Mutations in an antibody against a bacterial ferredoxin

Target, a bacterial ferredoxin: MANKAEKWADNAPGKFYIDMNCDNCGLCITEAPDNIREGEDHSYIFKQPANDAELQAMRNAMDSCPTESIGDDGE

Starting antibody, heavy chain then light chain, each numbered sequentially: VH: EVQLVQSGGGLVKPGGSLRLSCAASGITLSRYSMSWVRQAPGKGLEWVSVIKRTGSTYYADSVKGRFTISRDNSKNTLYLQMNSLRAEDTAVYYCARLGTGSRKREPNNYWGQGTLVTVSS VL: DIQMTQSPSSLSASVGDRVTITCRASQSILHFLNWYQQKPGKAPKLLIYAADRLQSGVPSRFSGSGSETEFTLTISSLHPDDFATYYCQQALGKPPITFGQGTKVEIK

The two are predicted to dock like this:
Amino acid sequence: MANKAEKWADNAPGKFYIDMNCDNCGLCITEAPDNIREGEDHSYIFKQPANDAELQAMRNAMDSCPTESIGDDGE
Amino acid sequence: EVQLVQSGGGLVKPGGSLRLSCAASGITLSRYSMSWVRQAPGKGLEWVSVIKRTGSTYYADSVKGRFTISRDNSKNTLYLQMNSLRAEDTAVYYCARLGTGSRKREPNNYWGQGTLVTVSS
Amino acid sequence: DIQMTQSPSSLSASVGDRVTITCRASQSILHFLNWYQQKPGKAPKLLIYAADRLQSGVPSRFSGSGSETEFTLTISSLHPDDFATYYCQQALGKPPITFGQGTKVEIK
Repeated sequence: MANKAEKWADNAPGKFYIDMNCDNCGLCITEAPDNIREGEDHSYIFKQPANDAELQAMRNAMDSCPTESIGDDGE
Repeated sequence: EVQLVQSGGGLVKPGGSLRLSCAASGITLSRYSMSWVRQAPGKGLEWVSVIKRTGSTYYADSVKGRFTISRDNSKNTLYLQMNSLRAEDTAVYYCARLGTGSRKREPNNYWGQGTLVTVSS
Repeated sequence: DIQMTQSPSSLSASVGDRVTITCRASQSILHFLNWYQQKPGKAPKLLIYAADRLQSGVPSRFSGSGSETEFTLTISSLHPDDFATYYCQQALGKPPITFGQGTKVEIK
């Protein structure tokens, strides 16, 4: 379960976030390339979803994350 | 303490239906992905289905179209509705939280006690 | 789909022996591999997660190694309690979730 108290600071502010459990595996970037970028030690959300296609991609990324590190309760 | 307590199961004829139940305590099922895993007698583990936190459901090809995973949040209970049962569906069925740990965090990994389903004429 | 292949299918060993079980994935699963122990009539018990991390409460004689496609479970000194069947599982979480066929460890 993603924990907003443990979200990485480099996530763009908003509903979605990646927490400190992220293993930087890159699967979420494949699902949501317009919103998630690779960092040094973890992936992060550089832009919150701006339309329905990006929102669906973010939900697909949530389903695909092995460590369940993507949350949607960030605000 | 987390417990997954299973019920249902039993003997059913080919083409029949059965609903398995998995009542949880110590965790809130709607916050986690939950799976069904089965094991035919003398055989290995076979994943059957998962319901994700988002509500998305996925099935093994061998059961797709015949089985339906669902949960009732008010009862904190996971279900597997099994229709059009076949002899090859005979197995012990486990409900499971198959959490994937990271290198930073231990997983929530819990299994029910198992429920035998026998499909026989 | 990701196929998981375990080797050997079974083995016999004596108390105190070092036991090694291998698991191969048909494509990279990074470090997302679980190892389970299962005794007859019981549900599987998680031993190792993330390829090489020991689950709380599991004896330190169990260890895991590997990444990508090749993984190993090792029991450094076999105890009578370790007589069981062991399974690897790809833990990427991408359906279908797949298990190895199992390795039965028999104590001589």

Every structure here, and every verdict on binding, comes from computation; nothing was measured in a laboratory.

1. What happens when two mutations, heavy Ser33 to Asp in CDR-H1 and heavy Thr100 to Ile in CDR-H3, enter together? Ser33 hydrogen-bonds to the target's Glu68, and Thr100 packs against the target's Pro66. The double mutant is a poorer predicted binder than the starting antibody, which remains the working design. Asp33 now sits near Glu68 with the same negative charge, Ile100 scarcely reaches Pro66, and heavy Arg53 loses its salt bridge with Glu68. Repulsion between the two acids is a likely contributor, but the mutations are not separated here.

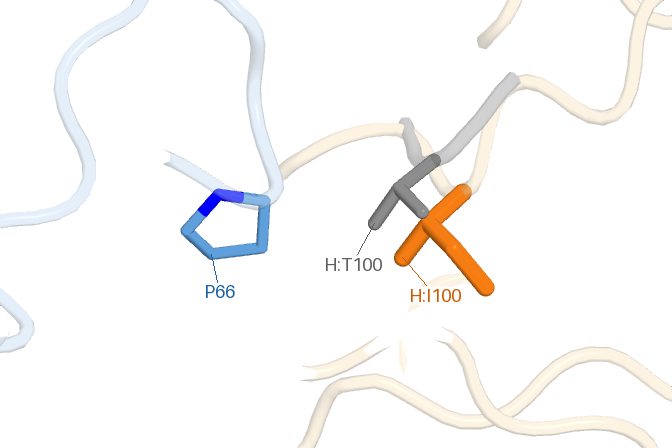
Heavy Thr100 to Ile near the target's Pro66, with the old side chain in gray, the new one in orange and the target in blue. Each close-up shows one of several predicted models, with close polar atoms joined by dashes; the description keeps to bonds found in a majority of the models.

2. Can a lysine stand in for heavy Arg53 in CDR-H2, while light Leu30 in CDR-L1 becomes Pro? Arg53 forms a salt bridge with the target's Glu68 and hydrogen-bonds to the backbone of Ile70; Leu30 makes only slight contact with Cys25. This step is expected to reduce affinity, and the working design is unchanged. Lys53 keeps the bond to Ile70 and packs on Met62, but the salt bridge is gone, while Pro30 has no lasting contact. Lysine is also positively charged, so charge alone probably does not replace what arginine does, though Pro30 may share the blame.

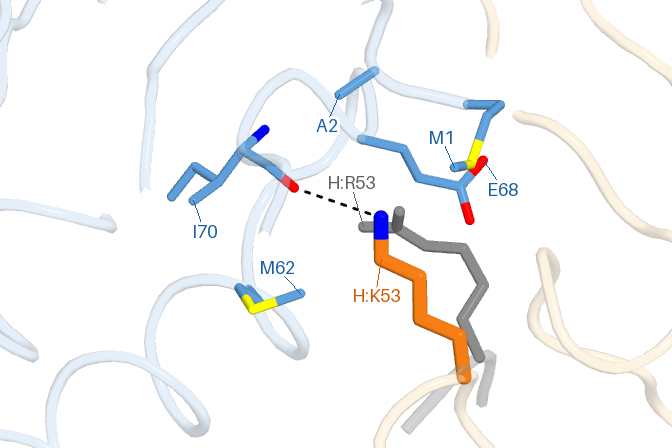
Heavy Arg53 to Lys, with the target's Met1, Ala2, Met62, Glu68 and Ile70.

3. How do smaller side chains fare in the light chain, with Phe32 (CDR-L1) to Val and Leu92 (CDR-L3) to Val? Phe32 packs on the target's Cys25, Pro66 and Thr67, and Leu92 packs on Leu27. The pair is predicted to destabilize the complex by a large margin, so the working design stands. Neither valine can be placed reliably in the model, which leaves its contacts unknown. Valine is smaller than either residue it replaces, so lost hydrophobic surface is a reasonable guess, with no way to divide it between the two positions.

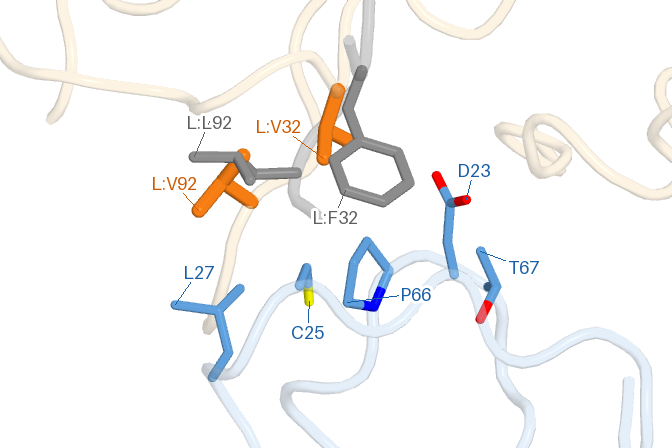
Light Phe32 to Val and Leu92 to Val, with the target's Asp23, Cys25, Leu27, Pro66 and Thr67.

4. What if a positive charge appears at one point of CDR-H3 and vanishes at another, through heavy Thr100 to Arg and heavy Arg103 to Ile? Thr100 packs on Pro66. Arg103 holds Asp23 with a salt bridge and with hydrogen bonds, both from its own backbone and to the backbone of Asp23. Predicted affinity decreases, and the working design is kept. Arg100 gains a salt bridge with Glu68 and bonds to the backbones of Cys65 and Pro66, but Ile103 retains only its backbone bond and some packing on Asp23. Heavy Ser33 and Arg53 also let go of Glu68. An uncharged isoleucine cannot pair with Asp23, which may outweigh the gains at 100.

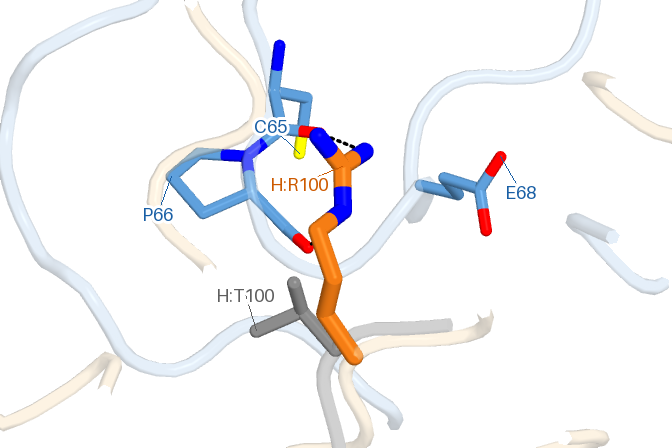
Heavy Thr100 to Arg, with the target's Cys65, Pro66 and Glu68.

5. Does it matter which basic residue occupies heavy position 104 in CDR-H3? Here Lys104, which hydrogen-bonds to the backbone of the target's Cys22, becomes Arg. The calculation rates the two about equally, and the mutation is not carried forward. Arg104 keeps the bond to Cys22 and adds a hydrogen bond to the backbone of Asp41 and a salt bridge with that residue. Both side chains are positive, which may be why they score alike; the contacts alone would suggest more.

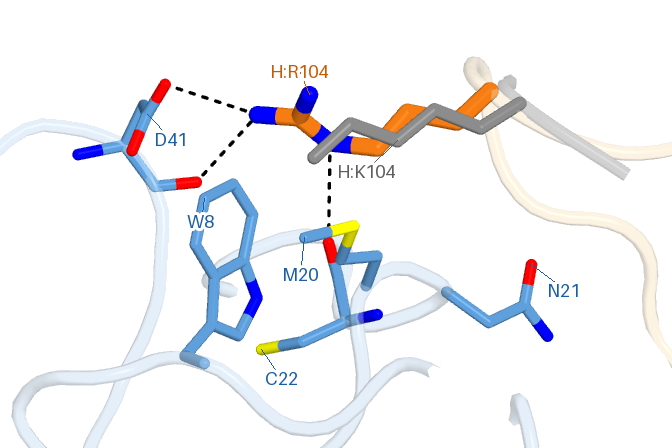
Heavy Lys104 to Arg, with the target's Trp8, Met20, Asn21, Cys22 and Asp41.

6. And if Lys104 to Arg returns alongside heavy Tyr32 to Leu in CDR-H1? Tyr32 packs on the target's Met1, and Lys104 bonds to the backbone of Cys22 as before. The double mutant is a better predicted binder, and both mutations enter the working design. Leu32 only grazes Met1, while Arg104 bonds to the backbones of Met20 and Cys22, and heavy Arg105 gains a hydrogen bond to Asn21. Since the arginine alone changes little, Leu32 or the pairing probably matters, but the contacts do not show how.

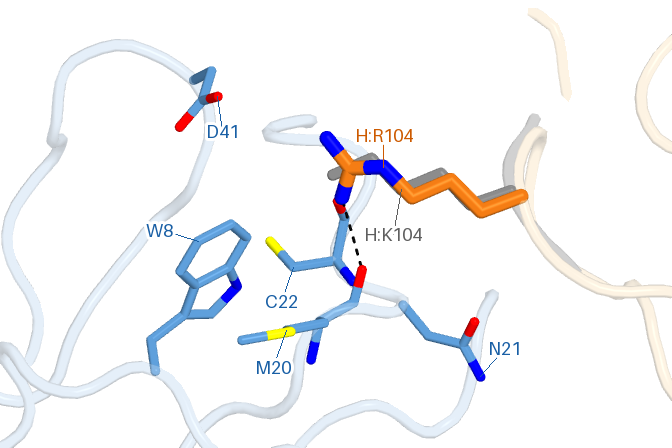
Heavy Lys104 to Arg, made together with Tyr32 to Leu, with the target's Trp8, Met20, Asn21, Cys22 and Asp41.

7. Is the hydroxyl of heavy Ser33 needed? This step makes it Ile, where the serine hydrogen-bonds to the target's Glu68. Predicted affinity hardly moves, and the working design keeps its serine. Ile33 packs on Glu68 instead, and heavy Arg53 trades a bond to the backbone of Met62 for one from its own backbone to Asp63. Packing may roughly compensate for the lost hydrogen bond.

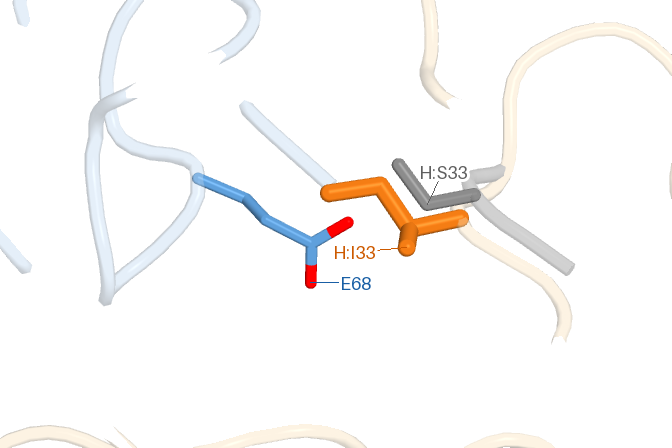
Heavy Ser33 to Ile beside the target's Glu68.

8. Can heavy Gly101, near the tip of CDR-H3, carry a long side chain? It becomes Lys; the glycine has only slight contact with the target's Thr67. The change is strongly disfavored by the calculation, and the working design stays put. Lys101 touches Met1, Asn21 and Thr67 only lightly, and heavy Arg103 loses its packing on Asp23, although Ser102 gains a bond to the backbone of Asn21. Glycine has no side chain, so the added bulk is the likeliest problem.

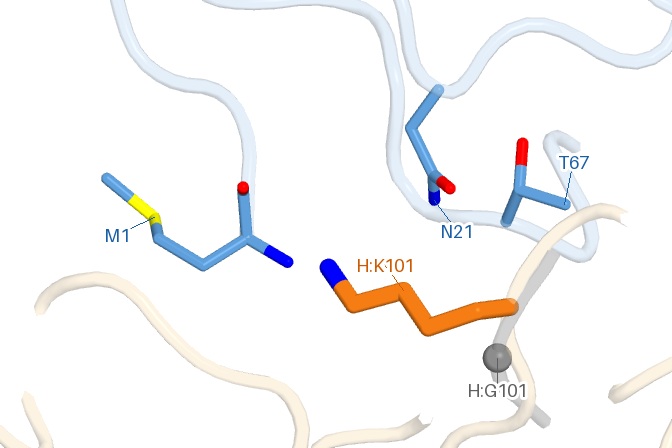
Heavy Gly101 to Lys, with the target's Met1, Asn21 and Thr67.

9. What do two more CDR-H3 mutations bring, heavy Thr100 to Val and heavy Pro107 to Gly? Thr100 packs on the target's Pro66 and bonds to its backbone; Pro107 has no lasting contact. The calculation favors this step, and both mutations join the working design. Val100 packs on Thr67 and Glu68, heavy Tyr58 gains a hydrogen bond to Asp63, and Ser102 gains one to the backbone of Asn21, while Arg104 and Arg105 each lose a bond. Gly107 still touches nothing steadily. Valine's greater hydrophobicity may help, but a more flexible glycine could matter too.

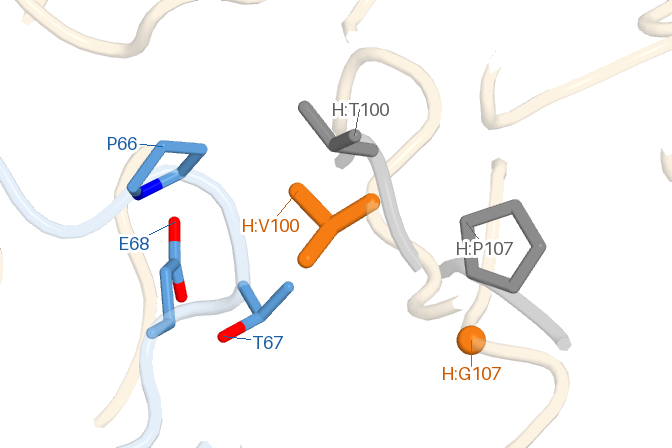
Heavy Thr100 to Val and Pro107 to Gly, with the target's Pro66, Thr67 and Glu68.

10. Could a hydrophobic residue serve at heavy position 105? Arg105 becomes Leu while light Leu30 becomes Ser. Arg105 forms a salt bridge with the target's Glu6 and packs on Asn21; Leu30 brushes Cys25. The result is a poorer predicted binder, and neither mutation is kept. Leu105 packs on Met20 and Asn21, and Ser30 has no steady contact. Leucine cannot pair with the acidic Glu6, a plausible cost, though the light chain change is not ruled out.

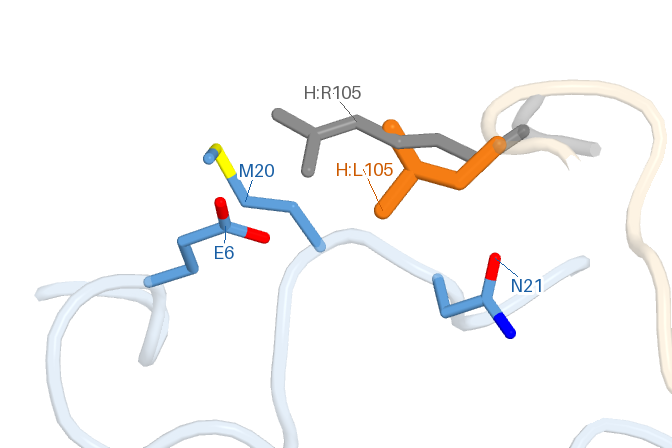
Heavy Arg105 to Leu, with the target's Glu6, Met20 and Asn21.

11. What follows from removing a hydroxyl in one chain and adding one in the other, with heavy Ser56 to Ile (CDR-H2) and light Phe32 to Tyr? Ser56 hydrogen-bonds to the target's Asp63, and Phe32 packs on Cys25 and Pro66. Together they are expected to reduce affinity, and the working design is retained. Ile56 hardly meets Asp63. Tyr32 gains a hydrogen bond to Asp23 and packs widely, but light His31 loses its packing there. Isoleucine's inability to hydrogen-bond may account for part of the loss.

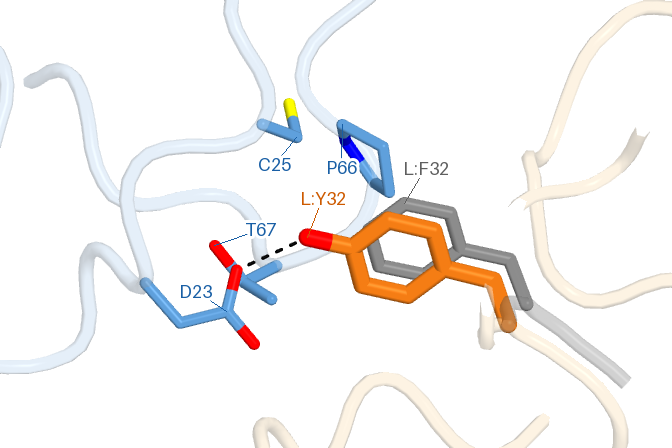
Light Phe32 to Tyr, with the target's Asp23, Cys25, Pro66 and Thr67.

12. Does heavy position 100 accept an aromatic ring? Val100, which packs on the target's Thr67 and Glu68, becomes Tyr. This single mutation is predicted to destabilize the complex, so valine remains in the working design. Tyr100 shifts its packing to Pro66 and gives up the other two contacts. The ring is probably too large to settle where valine does.

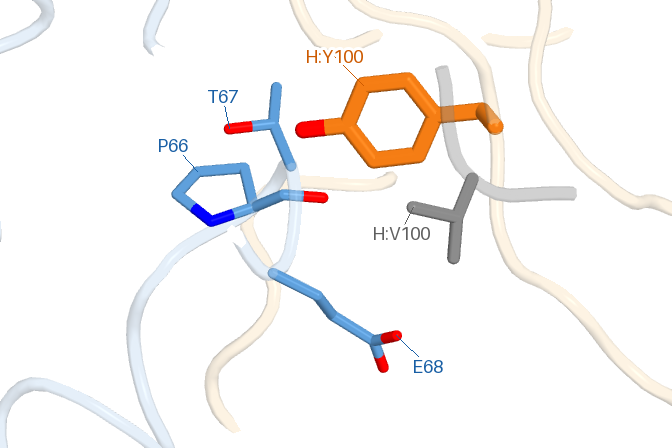
Heavy Val100 to Tyr, with the target's Pro66, Thr67 and Glu68.

13. Is a larger aromatic useful at light position 32? Phe32, packed on the target's Cys25 and Pro66, becomes Trp. Predicted affinity decreases, and phenylalanine stays. Trp32 packs on Asp23, Pro66 and Thr67 but leaves Cys25, while light His31 and Leu92 lose their packing on Asp23 and Leu27. The extra size likely disturbs these neighbors.

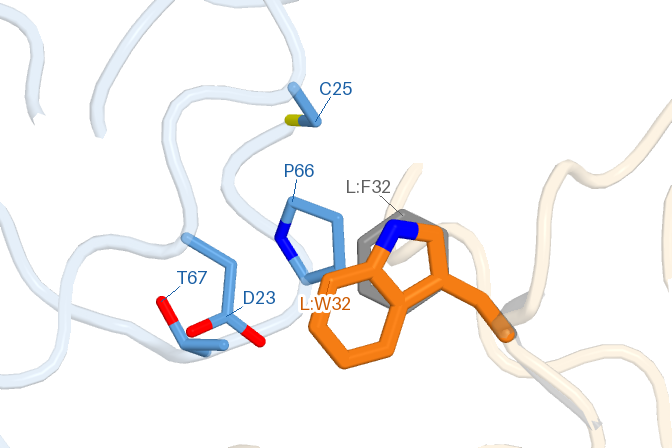
Light Phe32 to Trp, with the target's Asp23, Cys25, Pro66 and Thr67.

14. How much room is there at heavy position 102 in CDR-H3? Ser102, which packs on the target's Asn21 and Thr67 and bonds to the backbone of Asn21, becomes Tyr. The mutant is a poorer predicted binder, and the working design keeps serine. Tyr102 still packs on both residues but loses the hydrogen bond, and Arg103 and Arg104 lose contacts with Asp23 and Asp41. Bulk is the probable cause.

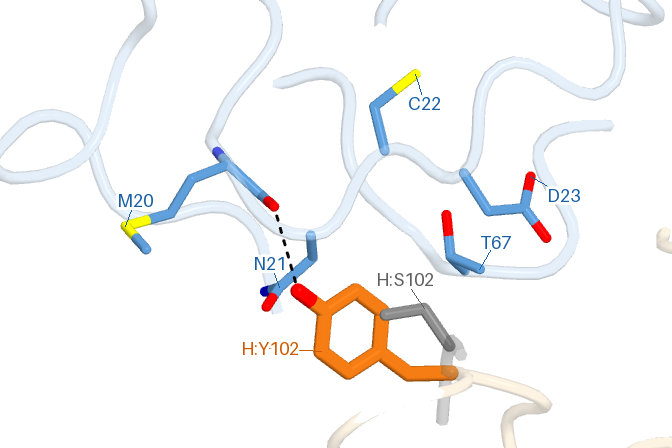
Heavy Ser102 to Tyr, with the target's Met20, Asn21, Cys22, Asp23 and Thr67.

15. Must heavy position 31 in CDR-H1 be charged? Arg31, which packs on the target's Met1 and forms salt bridges with Asp72 and Asp73, becomes Pro. The calculation favors the mutation, and Pro31 enters the working design. It still packs on Met1. Heavy Arg53 leaves Glu68 and Ile70, pairs with Asp72, packs on Met62 and bonds to the backbone of Ala2. Arg53 may therefore supply the positive charge that Arg31 gave up.

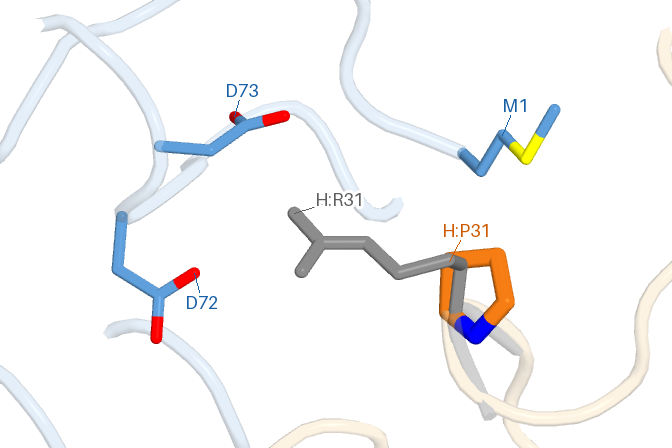
Heavy Arg31 to Pro, with the target's Met1, Asp72 and Asp73.

16. Are the light chain contacts tied to exact residues, when His31 becomes Gln and Leu92 becomes Ile? His31 hydrogen-bonds to the target's Asp23 and packs on it; Leu92 packs on Leu27. Predicted affinity is essentially unchanged, and neither mutation is adopted. Gln31 makes only faint contact with Asp23, while Ile92 still packs on Leu27. Isoleucine matches leucine in size and hydrophobicity, which may help hold the level.

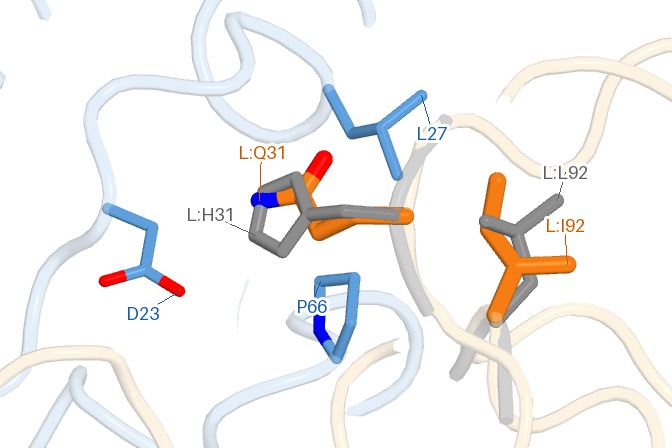
Light His31 to Gln and Leu92 to Ile, with the target's Asp23, Leu27 and Pro66.

17. What if CDR-H1 changes twice more, with heavy Leu32 to Pro and heavy Ser33 to Arg? Leu32 packs on the target's Met1, and Ser33 hydrogen-bonds to Glu68. The calculation sees no real difference, and the working design stays as it is. Pro32 still packs on Met1. Arg33 forms a salt bridge with Glu68 and bonds to the backbone of Cys65, yet heavy Arg53 loses contacts with Ala2 and Met62. Those losses may cancel the new charge pairing.

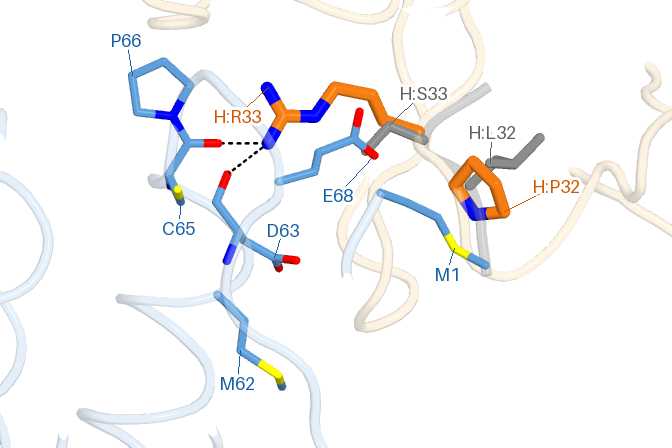
Heavy Leu32 to Pro and Ser33 to Arg, with the target's Met1, Met62, Asp63, Cys65, Pro66 and Glu68.

The best design overall is therefore the one reached at step 15, carrying heavy Pro31, Leu32, Val100, Arg104 and Gly107. It is a far better predicted binder than the starting antibody.

Final antibody, heavy chain then light chain: VH: EVQLVQSGGGLVKPGGSLRLSCAASGITLSPLSMSWVRQAPGKGLEWVSVIKRTGSTYYADSVKGRFTISRDNSKNTLYLQMNSLRAEDTAVYYCARLGVGSRRREGNNYWGQGTLVTVSS VL: DIQMTQSPSSLSASVGDRVTITCRASQSILHFLNWYQQKPGKAPKLLIYAADRLQSGVPSRFSGSGSETEFTLTISSLHPDDFATYYCQQALGKPPITFGQGTKVEIK

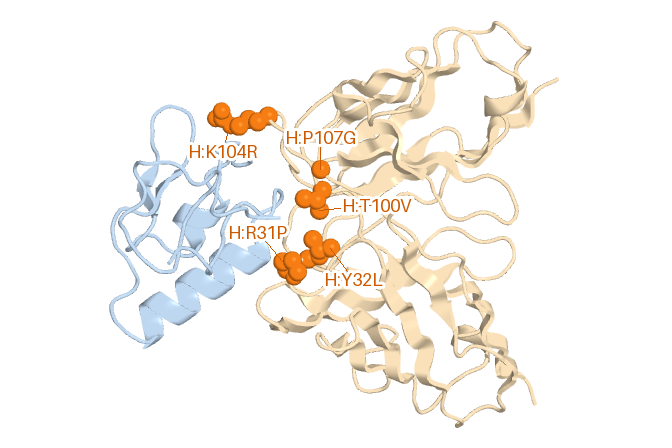
The whole final complex, with the target in pale blue, the binder in pale orange and the side chains that differ from the start as orange spheres.

What does this ferredoxin want from a binder? The predictions favor basic side chains facing its acids: in the final model, heavy Arg53 pairs with Asp72 and Asp73, Arg97 with Glu68, Arg103 with Asp23 and Arg105 with Glu6. Replacing Arg53, Arg103 or Arg105 coincides with a loss each time, though always beside a second mutation. At heavy 104, lysine and arginine look equivalent when tested alone. Heavy 33 tolerates serine, isoleucine and probably arginine; an acid there is best avoided, since it would face Glu68.

In CDR-H3, the predictions favor a compact valine at 100, glycine at 101 and a small polar serine at 102. Tyrosine at 100 or 102, and above all lysine at 101, are disfavored as single changes. In CDR-H1, proline is favored over arginine at 31, and leucine at 32 belongs to a favorable pair. Heavy Ser56 is worth keeping for its bond to Asp63, though its replacement was tested only in company.

On the light chain, position 32 wants phenylalanine: tryptophan alone is worse, and valine and tyrosine each appear in losing pairs. Position 92 wants a hydrophobic residue such as leucine or isoleucine, while valine is doubtful.